The ATP-cone domain of the transcriptional repressor NrdR from Limosilactobacillus reuteri subsp. reuteri poses a mixed chemical problem. The site combines largely hydrophobic helical surfaces with a charged stretch rich in lysine and arginine, and the binder, an antibody Fv, has to accommodate both.

Target sequence: LLVIKKDGTRQEFSRQKILNGIVRSAEKRPVSMERLTKIADKVEKQIRSIGESEVSSQIIGKFVMNELKGVDEIAYIRFASVYRQFKDVDA

Starting design: VH: EVQLQESGPGLAKPSQTLSLTCSVTGSSVTSDVWNWIRKFPGNKLEYMGYIDFEGNSDYNPSLKSQISITRDTSKNHYYLQLNSVTTEDTATYYCAREDISYDLLDVWGTGTTVTVSS VL: DIVLTQSPASLPVSLGQRATISCRASKSLDELFAIFLHWYQQKPGQPPKPLIYLVSNLQSGVPARFSGSGSGTDFTLNIHPVEEEDAATYYCQHYANARFTFGGGTKLEIK

Predicted complex (target, then binder):
Amino acid sequence: LLVIKKDGTRQEFSRQKILNGIVRSAEKRPVSMERLTKIADKVEKQIRSIGESEVSSQIIGKFVMNELKGVDEIAYIRFASVYRQFKDVDA
Amino acid sequence: EVQLQESGPGLAKPSQTLSLTCSVTGSSVTSDVWNWIRKFPGNKLEYMGYIDFEGNSDYNPSLKSQISITRDTSKNHYYLQLNSVTTEDTATYYCAREDISYDLLDVWGTGTTVTVSS
Amino acid sequence: DIVLTQSPASLPVSLGQRATISCRASKSLDELFAIFLHWYQQKPGQPPKPLIYLVSNLQSGVPARFSGSGSGTDFTLNIHPVEEEDAATYYCQHYANARFTFGGGTKLEIK
């Protein structure tokens, strides 16, 4: 499973990179590591259920945002601010 | 407008405890993440640590045995305490607010210089 | 831990010319959605202030003559054309694991 980055480059899918992004967004927020790990696992399952050999990082970001929305408002805004920079080129 | 101002002794002797205050105006110490950074002679910056929204602190591992960061919500201050200082702790000390959206230090105090000498 | 190495340590430049400041990281800073590499400017007698965030985005009020670029381990701050008010020390900074790491600084001097 490959991830297609914004610049068109491809990287092997890494759950750890998704988890790292989620953890960064929740740093200094009252959200347990257990909760964040479950988000990463759920996002991985969603990505793999698409059934494609390649997935865009934009789609991954959308899944992460959807899961964070109900967990911590500041972590969600923090992730969305970074994701918006990434998305603004395509929107 | 958020403003920060450091205050401290200016001069300390080796082995003493250095205590610095950051006075915050324009925001509450409970509403943001607050940091301490120091600049050594020669212009090198070193990150020291933070105190978060809930009053929990964490520190640069290199300083962990010496450092404490606390706050006083009624005075709207936060503090740096550095134990057992040496001449290597001579620096300009800054307090700074974190823009948590991008993880950068967006508002800094004017700095207070501390010289550690016998 | 990540080390940021800036070069040059001192950069004399003439007004109107281009200044190029390098920041090299000991490990790749690439993440899935962003690179948390920022630039600060510290003018004499002033505290540092943010200049560029996430590699290439200008802070509000920063003139368009400043630009940032890079990926992986290599990052660049460019100033063109250099103005008198740009005389300052410039720092790159990375954020990871709830901590901030700074480069050693580059002092820009106007010839």

Residues are numbered sequentially along each chain, rather than by an antibody convention. All structures are computed, and every change in binding is a prediction from the modelled interface, not a measurement. The starting sequence serves as the first working design.

## Variant 1: heavy 100 and 102, light 33

Put simply, heavy I100→Q and Y102→D with light F33→M make the predicted binding far weaker. In the working design, heavy I100 packs against target R78 and forms a backbone hydrogen bond with it, heavy Y102 rests on target S81, and light F33 lies against target I60, G61 and F79. The variant has no reliable pose. Losing two rings and a branched hydrophobe plausibly removes too much packing, but the three effects cannot be separated.

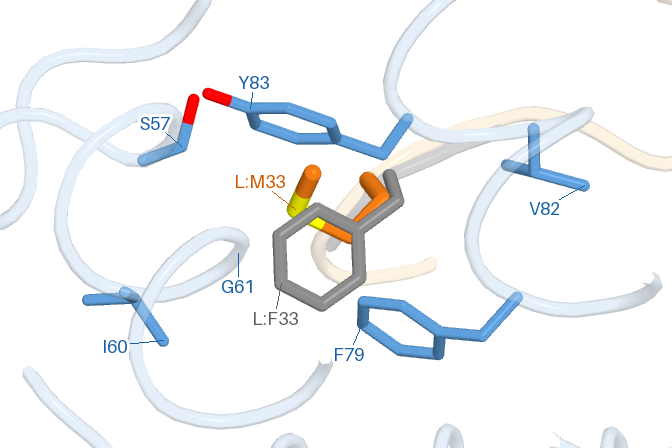
Light F33→M near target I60, G61 and F79, with the old side chain in gray, the new one in orange and target residues in blue. These views use one predicted model apiece and draw its polar contacts as dashes; a bond that most other predictions lack is treated as absent in the text.

## Variant 2: heavy 103, light 32 and 57

Edited by heavy D103→Y with light L32→V and N57→Y, the binder is expected to bind much less strongly. Heavy D103 ordinarily forms salt bridges with target R24 and R78, light L32 packs against target I18 and I60, and light N57 meets target Q85. The variant cannot be placed with confidence. Removing a carboxylate that serves two arginines is a likely cost, though it is not tested alone.

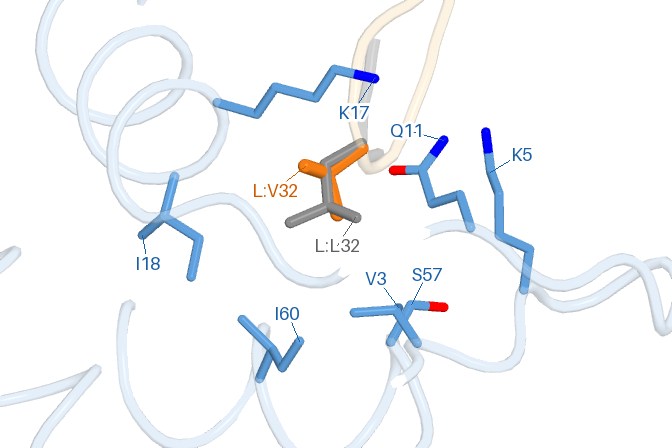
Light L32→V, with target residues including K17, I18 and I60.

## Variant 3: heavy 101 and 103, light 95

What heavy S101→Y and D103→G with light Y95→F do to predicted binding is weaken it sharply. No dependable pose emerges. Heavy S101 has little contact to lose, but glycine cannot replace the salt bridges of heavy D103. Phenylalanine also lacks the hydroxyl of light Y95, a residue that hydrogen-bonds to target E27 and R78. The polar network around target R78 probably suffers from both sides.

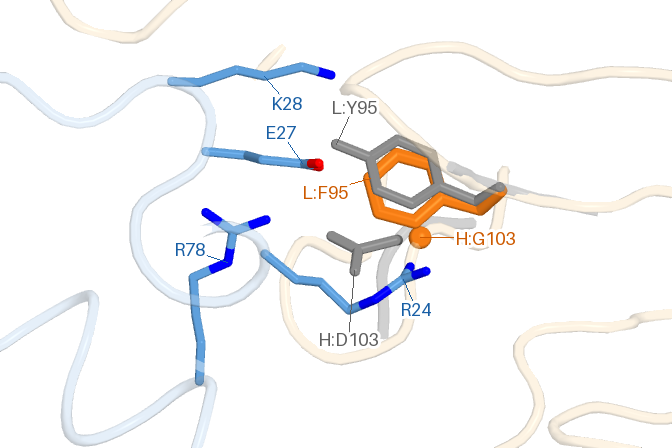
Light Y95→F and heavy D103→G beside target R24, E27, K28 and R78.

## Variant 4: heavy 101

In the heavy S101→G variant, the modelled interaction is essentially preserved. Serine and glycine both only graze target R78, S81 and V82, which suggests that the serine hydroxyl contributes little. Contacts shift elsewhere, including a new salt bridge from heavy E54 to target R29, without net benefit. The mutation is not kept.

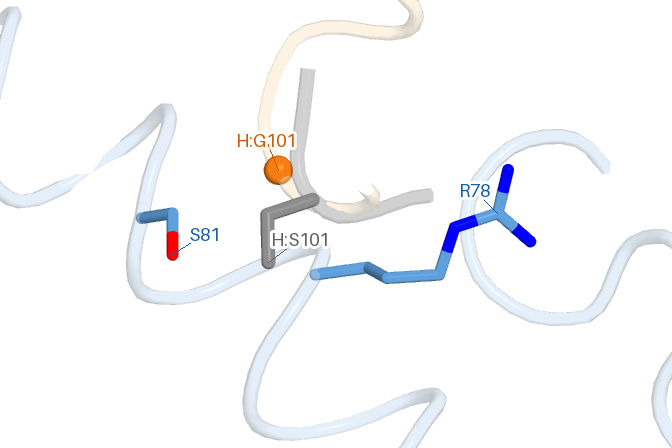
Heavy S101→G next to target R78 and S81.

## Variant 5: light 34

Given light A34→G, the binder is predicted to bind better. Alanine at this CDR-L1 position brushes target V82, and glycine brushes target F86 instead. Neighbouring light F33 gains packing against target G21, while light L32 loses target I60. These small changes do not fully explain the gain, although glycine may let the loop settle more comfortably against the helices. This variant becomes the working design.

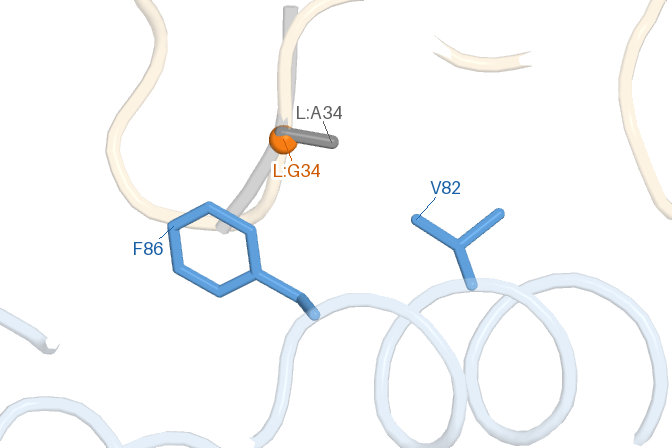
Light A34→G near target V82 and F86.

## Variant 6: light 36, 57 and 95

The computed outcome of light F36→Q, N57→L and Y95→K is a large loss, with no trustworthy pose. In the working design, light F36 packs against target R24 and V82, light N57 scarcely reaches target Q85, and light Y95 hydrogen-bonds to target R24, E27 and R78. Glutamine removes a hydrophobic surface and lysine brings positive charge near two arginines, so either could be responsible.

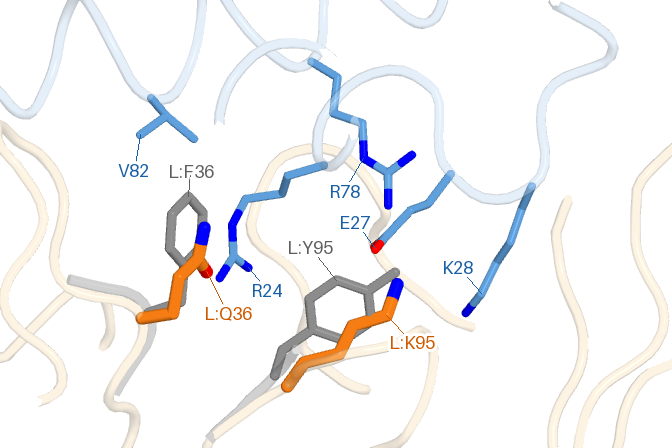
Light Y95→K and F36→Q, laid onto the earlier design's pose, with target R24, E27, K28, R78 and V82.

## Variant 7: heavy 98, light 32 and 53

Heavy E98→T with light L32→F and Y53→E makes the binder hold the target far less tightly in the prediction. Light F32 keeps the leucine's contacts with target K17 and I18, adds V3, S57 and I60, and makes a backbone hydrogen bond to target K5. However, heavy T98 loses the salt bridge to target K28, and light E53, in the framework, loses the tyrosine's packing on target Q85. These and other losses around target R78 appear to outweigh the added contacts.

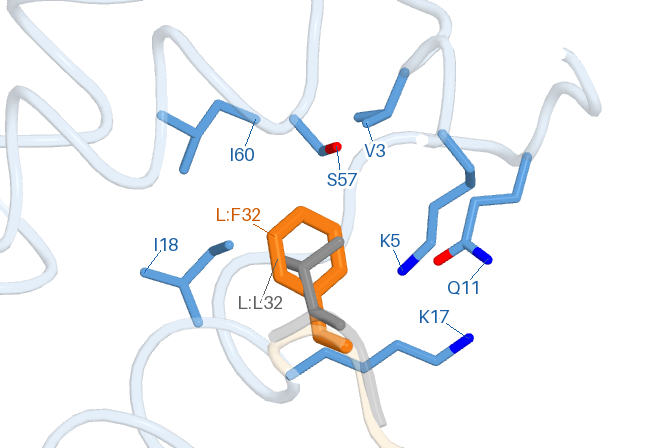
Light L32→F among target V3, K5, K17, I18, S57 and I60.

## Variant 8: heavy 102, light 97 and 98

With heavy Y102→F and light N97→S and A98→L, the binder is expected to bind about as strongly as before. Heavy F102 retains packing on target S81 and Q85 and adds V82, suggesting that the hydroxyl is dispensable. Light position 97 remains marginal to target E27. Light L98 still packs against target E27 and K28 but lacks the alanine's backbone hydrogen bond to E27. Gains and losses may cancel, and the working design is unchanged.

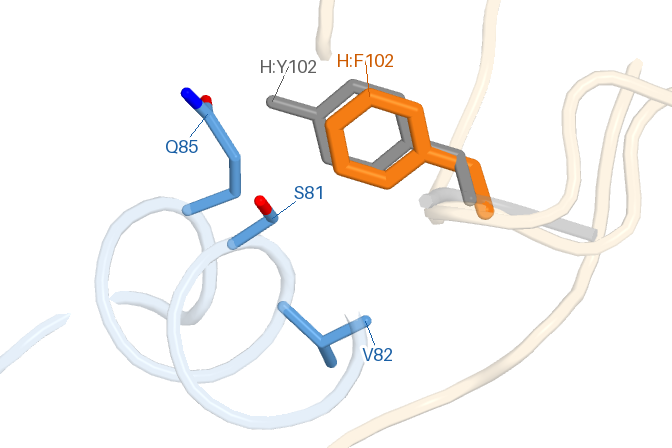
Heavy Y102→F against target S81, V82 and Q85.

## Variant 9: light 96

Light A96→P weakens predicted binding. The alanine only skims target R24, and proline makes no stable target contact. Adjacent light Y95 loses its hydrogen bonds to target E27 and R78, gaining one to target K28. Proline's constrained backbone probably reshapes CDR-L3 and displaces the tyrosine. The mutation is dropped.

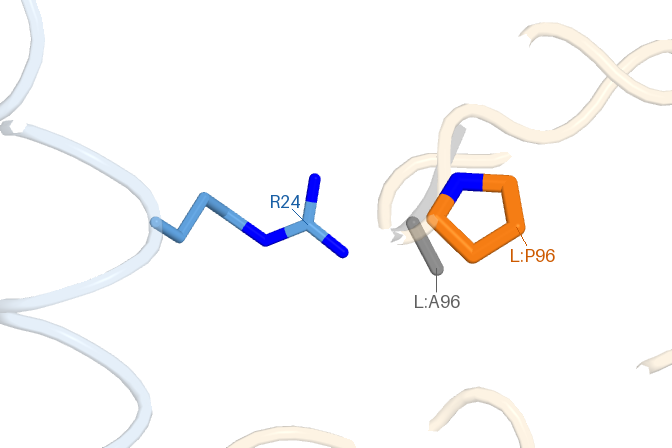
Light A96→P near target R24.

## Variant 10: light 54

In the light L54→E variant, the computed interaction is weakened. Leucine at this CDR-L2 position packs against target V82 and Q85, whereas glutamate offers only a hydrogen bond to Q85. Heavy Y102 also loses its packing on target S81 and Q85. New backbone hydrogen bonds elsewhere evidently do not compensate, so this helical face seems to prefer nonpolar cover. Leucine stays.

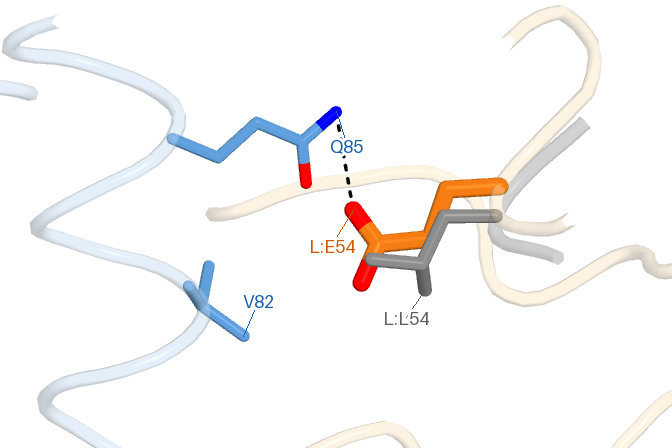
Light L54→E beside target V82 and Q85.

## Variant 11: light 33

If the binder is given light F33→L, it is predicted to bind far worse. Phenylalanine lies against target G21, I60, G61 and F79, and with leucine the pose becomes uncertain. Hydrophobicity alone therefore seems insufficient. Glycines leave exposed flat patches on helices, which a broad ring may cover better than an aliphatic side chain. This also fits the earlier variant containing methionine here.

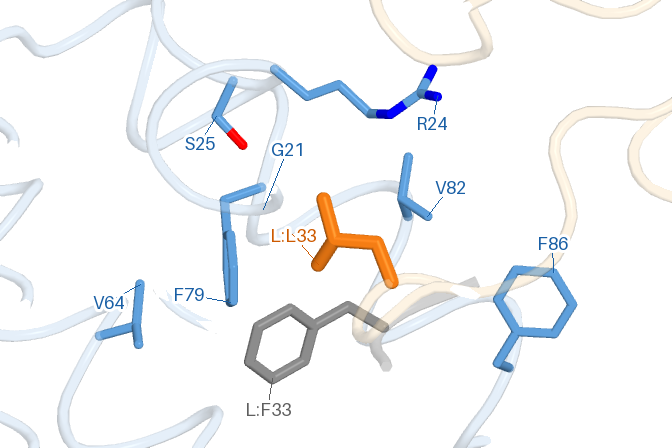
Light F33→L, with target residues including G21, V64, F79 and F86.

## Variant 12: heavy 50 and 52, light 34

The predicted result of heavy Y50→F and D52→L with light G34→L is a severe loss of engagement. Heavy Y50 had packed against target K28, heavy D52 had lain just within its reach, and light G34 had grazed target F86. No convincing pose remains. Leucine may crowd a position where glycine outperforms alanine, but the removal of two polar groups near target K28 could also matter.

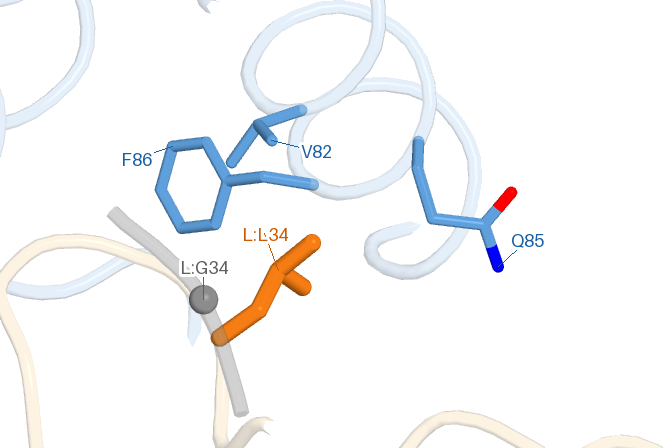
Light G34→L near target V82, Q85 and F86.

## Variant 13: heavy 101, light 36 and 97

Heavy S101→R with light F36→L and N97→S makes the modelled binding tighter. Heavy R101 packs against target S81, which serine hardly reached. Light L36 keeps target R24 but gives up V82, and light S97 stays peripheral to target E27. Light L32 gains target S57 and I60 while losing K17, and light E31 loses its salt bridge to target R24. The arginine's long aliphatic stem may help, but these mixed changes identify no single cause. All three mutations enter the working design.

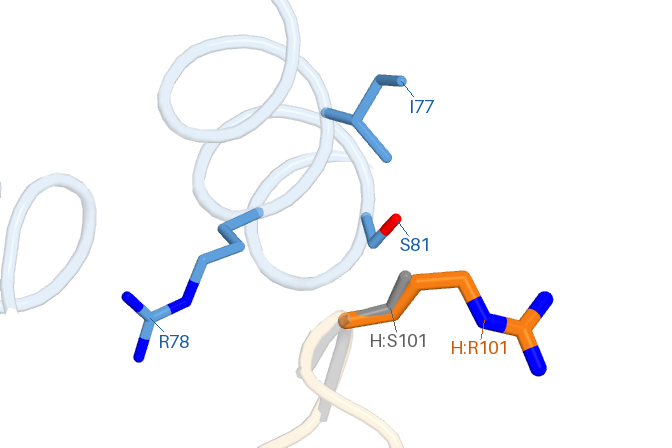
Heavy S101→R alongside target I77, R78 and S81.

## Variant 14: heavy 52, light 33 and 98

Edited by heavy D52→S with light F33→W and A98→K, the binder is expected to bind more strongly. Light W33 retains target I60, G61 and F79, trades G21 for I18, V64, Y83 and F86, and hydrogen-bonds to the backbone of target S57. Light K98 keeps the backbone hydrogen bond to target E27 and also packs against it, while heavy position 52 remains marginal to target K28. Heavy E54 gains a salt bridge to target R29. The indole's larger face and NH donor offer the most plausible explanation, though tryptophan is not tested alone. All three mutations are carried forward.

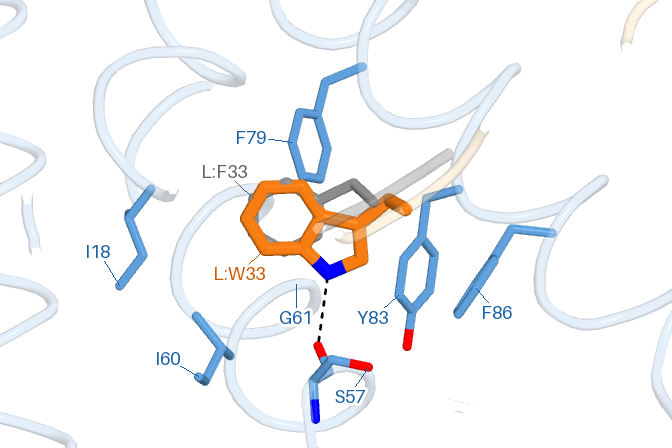
Light F33→W among target I18, S57, I60, G61, F79, Y83 and F86.

## Variant 15: heavy 50 and 52, light 56

What heavy Y50→L and S52→P with light S56→Q do to computed binding is weaken it. Heavy L50 still packs against target K28, heavy P52 remains at that residue's margin, and light Q56 makes only a faint new contact. Further away, light W33 loses target F86 and light Y95 loses its hydrogen bond to target R78, although heavy D103 gains a salt bridge to target K28. The local contacts explain little, and a shift of the whole pose may be involved. The variant is set aside.

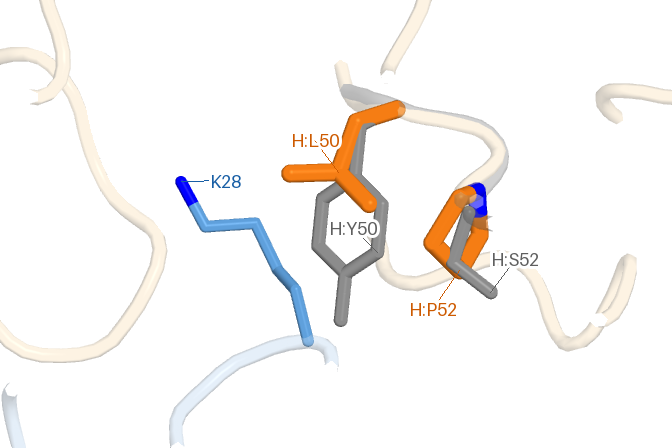
Heavy Y50→L and S52→P beside target K28.

## Final design and site preferences

The best design is variant 14, which carries heavy D52→S and S101→R with light F33→W, A34→G, F36→L, N97→S and A98→K. Its interface is modelled with confidence, and it is predicted to bind far better than the starting design.

Final sequence: VH: EVQLQESGPGLAKPSQTLSLTCSVTGSSVTSDVWNWIRKFPGNKLEYMGYISFEGNSDYNPSLKSQISITRDTSKNHYYLQLNSVTTEDTATYYCAREDIRYDLLDVWGTGTTVTVSS VL: DIVLTQSPASLPVSLGQRATISCRASKSLDELWGILLHWYQQKPGQPPKPLIYLVSNLQSGVPARFSGSGSGTDFTLNIHPVEEEDAATYYCQHYASKRFTFGGGTKLEIK

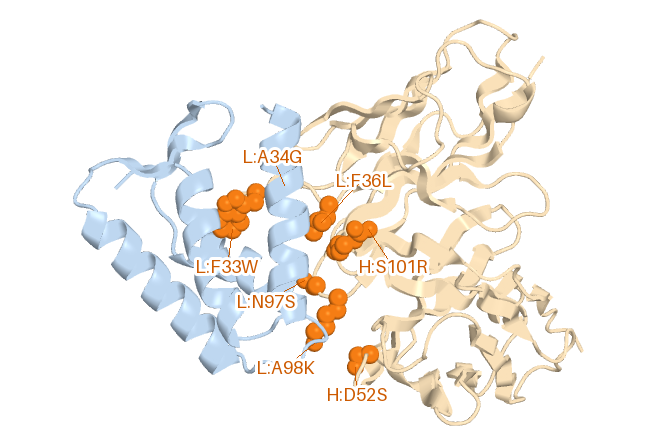
The whole final complex, with the target in pale blue, the binder in pale orange and side chains that differ from the start as orange spheres.

On the hydrophobic surface, the predictions favor a large aromatic at light 33, tryptophan in the best design, covering target I60, G61, F79 and their neighbours. They also favor glycine at light 34 and leucine at light 54 over target V82 and Q85. Tyrosine or phenylalanine at heavy 102 appears to suit target S81.

Across the charged region, the favored designs keep carboxylates at heavy 103 for target R24 and R78 and at heavy 98 for target K28. They also keep heavy I100 against target R78 and light Y95 hydrogen-bonded to target E27 and R78. These preferences are less certain, because each position is only mutated in combination. Heavy 101 and light 97 and 98 appear more permissive.

The single mutations argue most clearly against leucine at light 33, glutamate at light 54 and proline at light 96. More tentatively, the predictions disfavor bulk at light 34 and the removal of either heavy-chain carboxylate, even when packing is added elsewhere.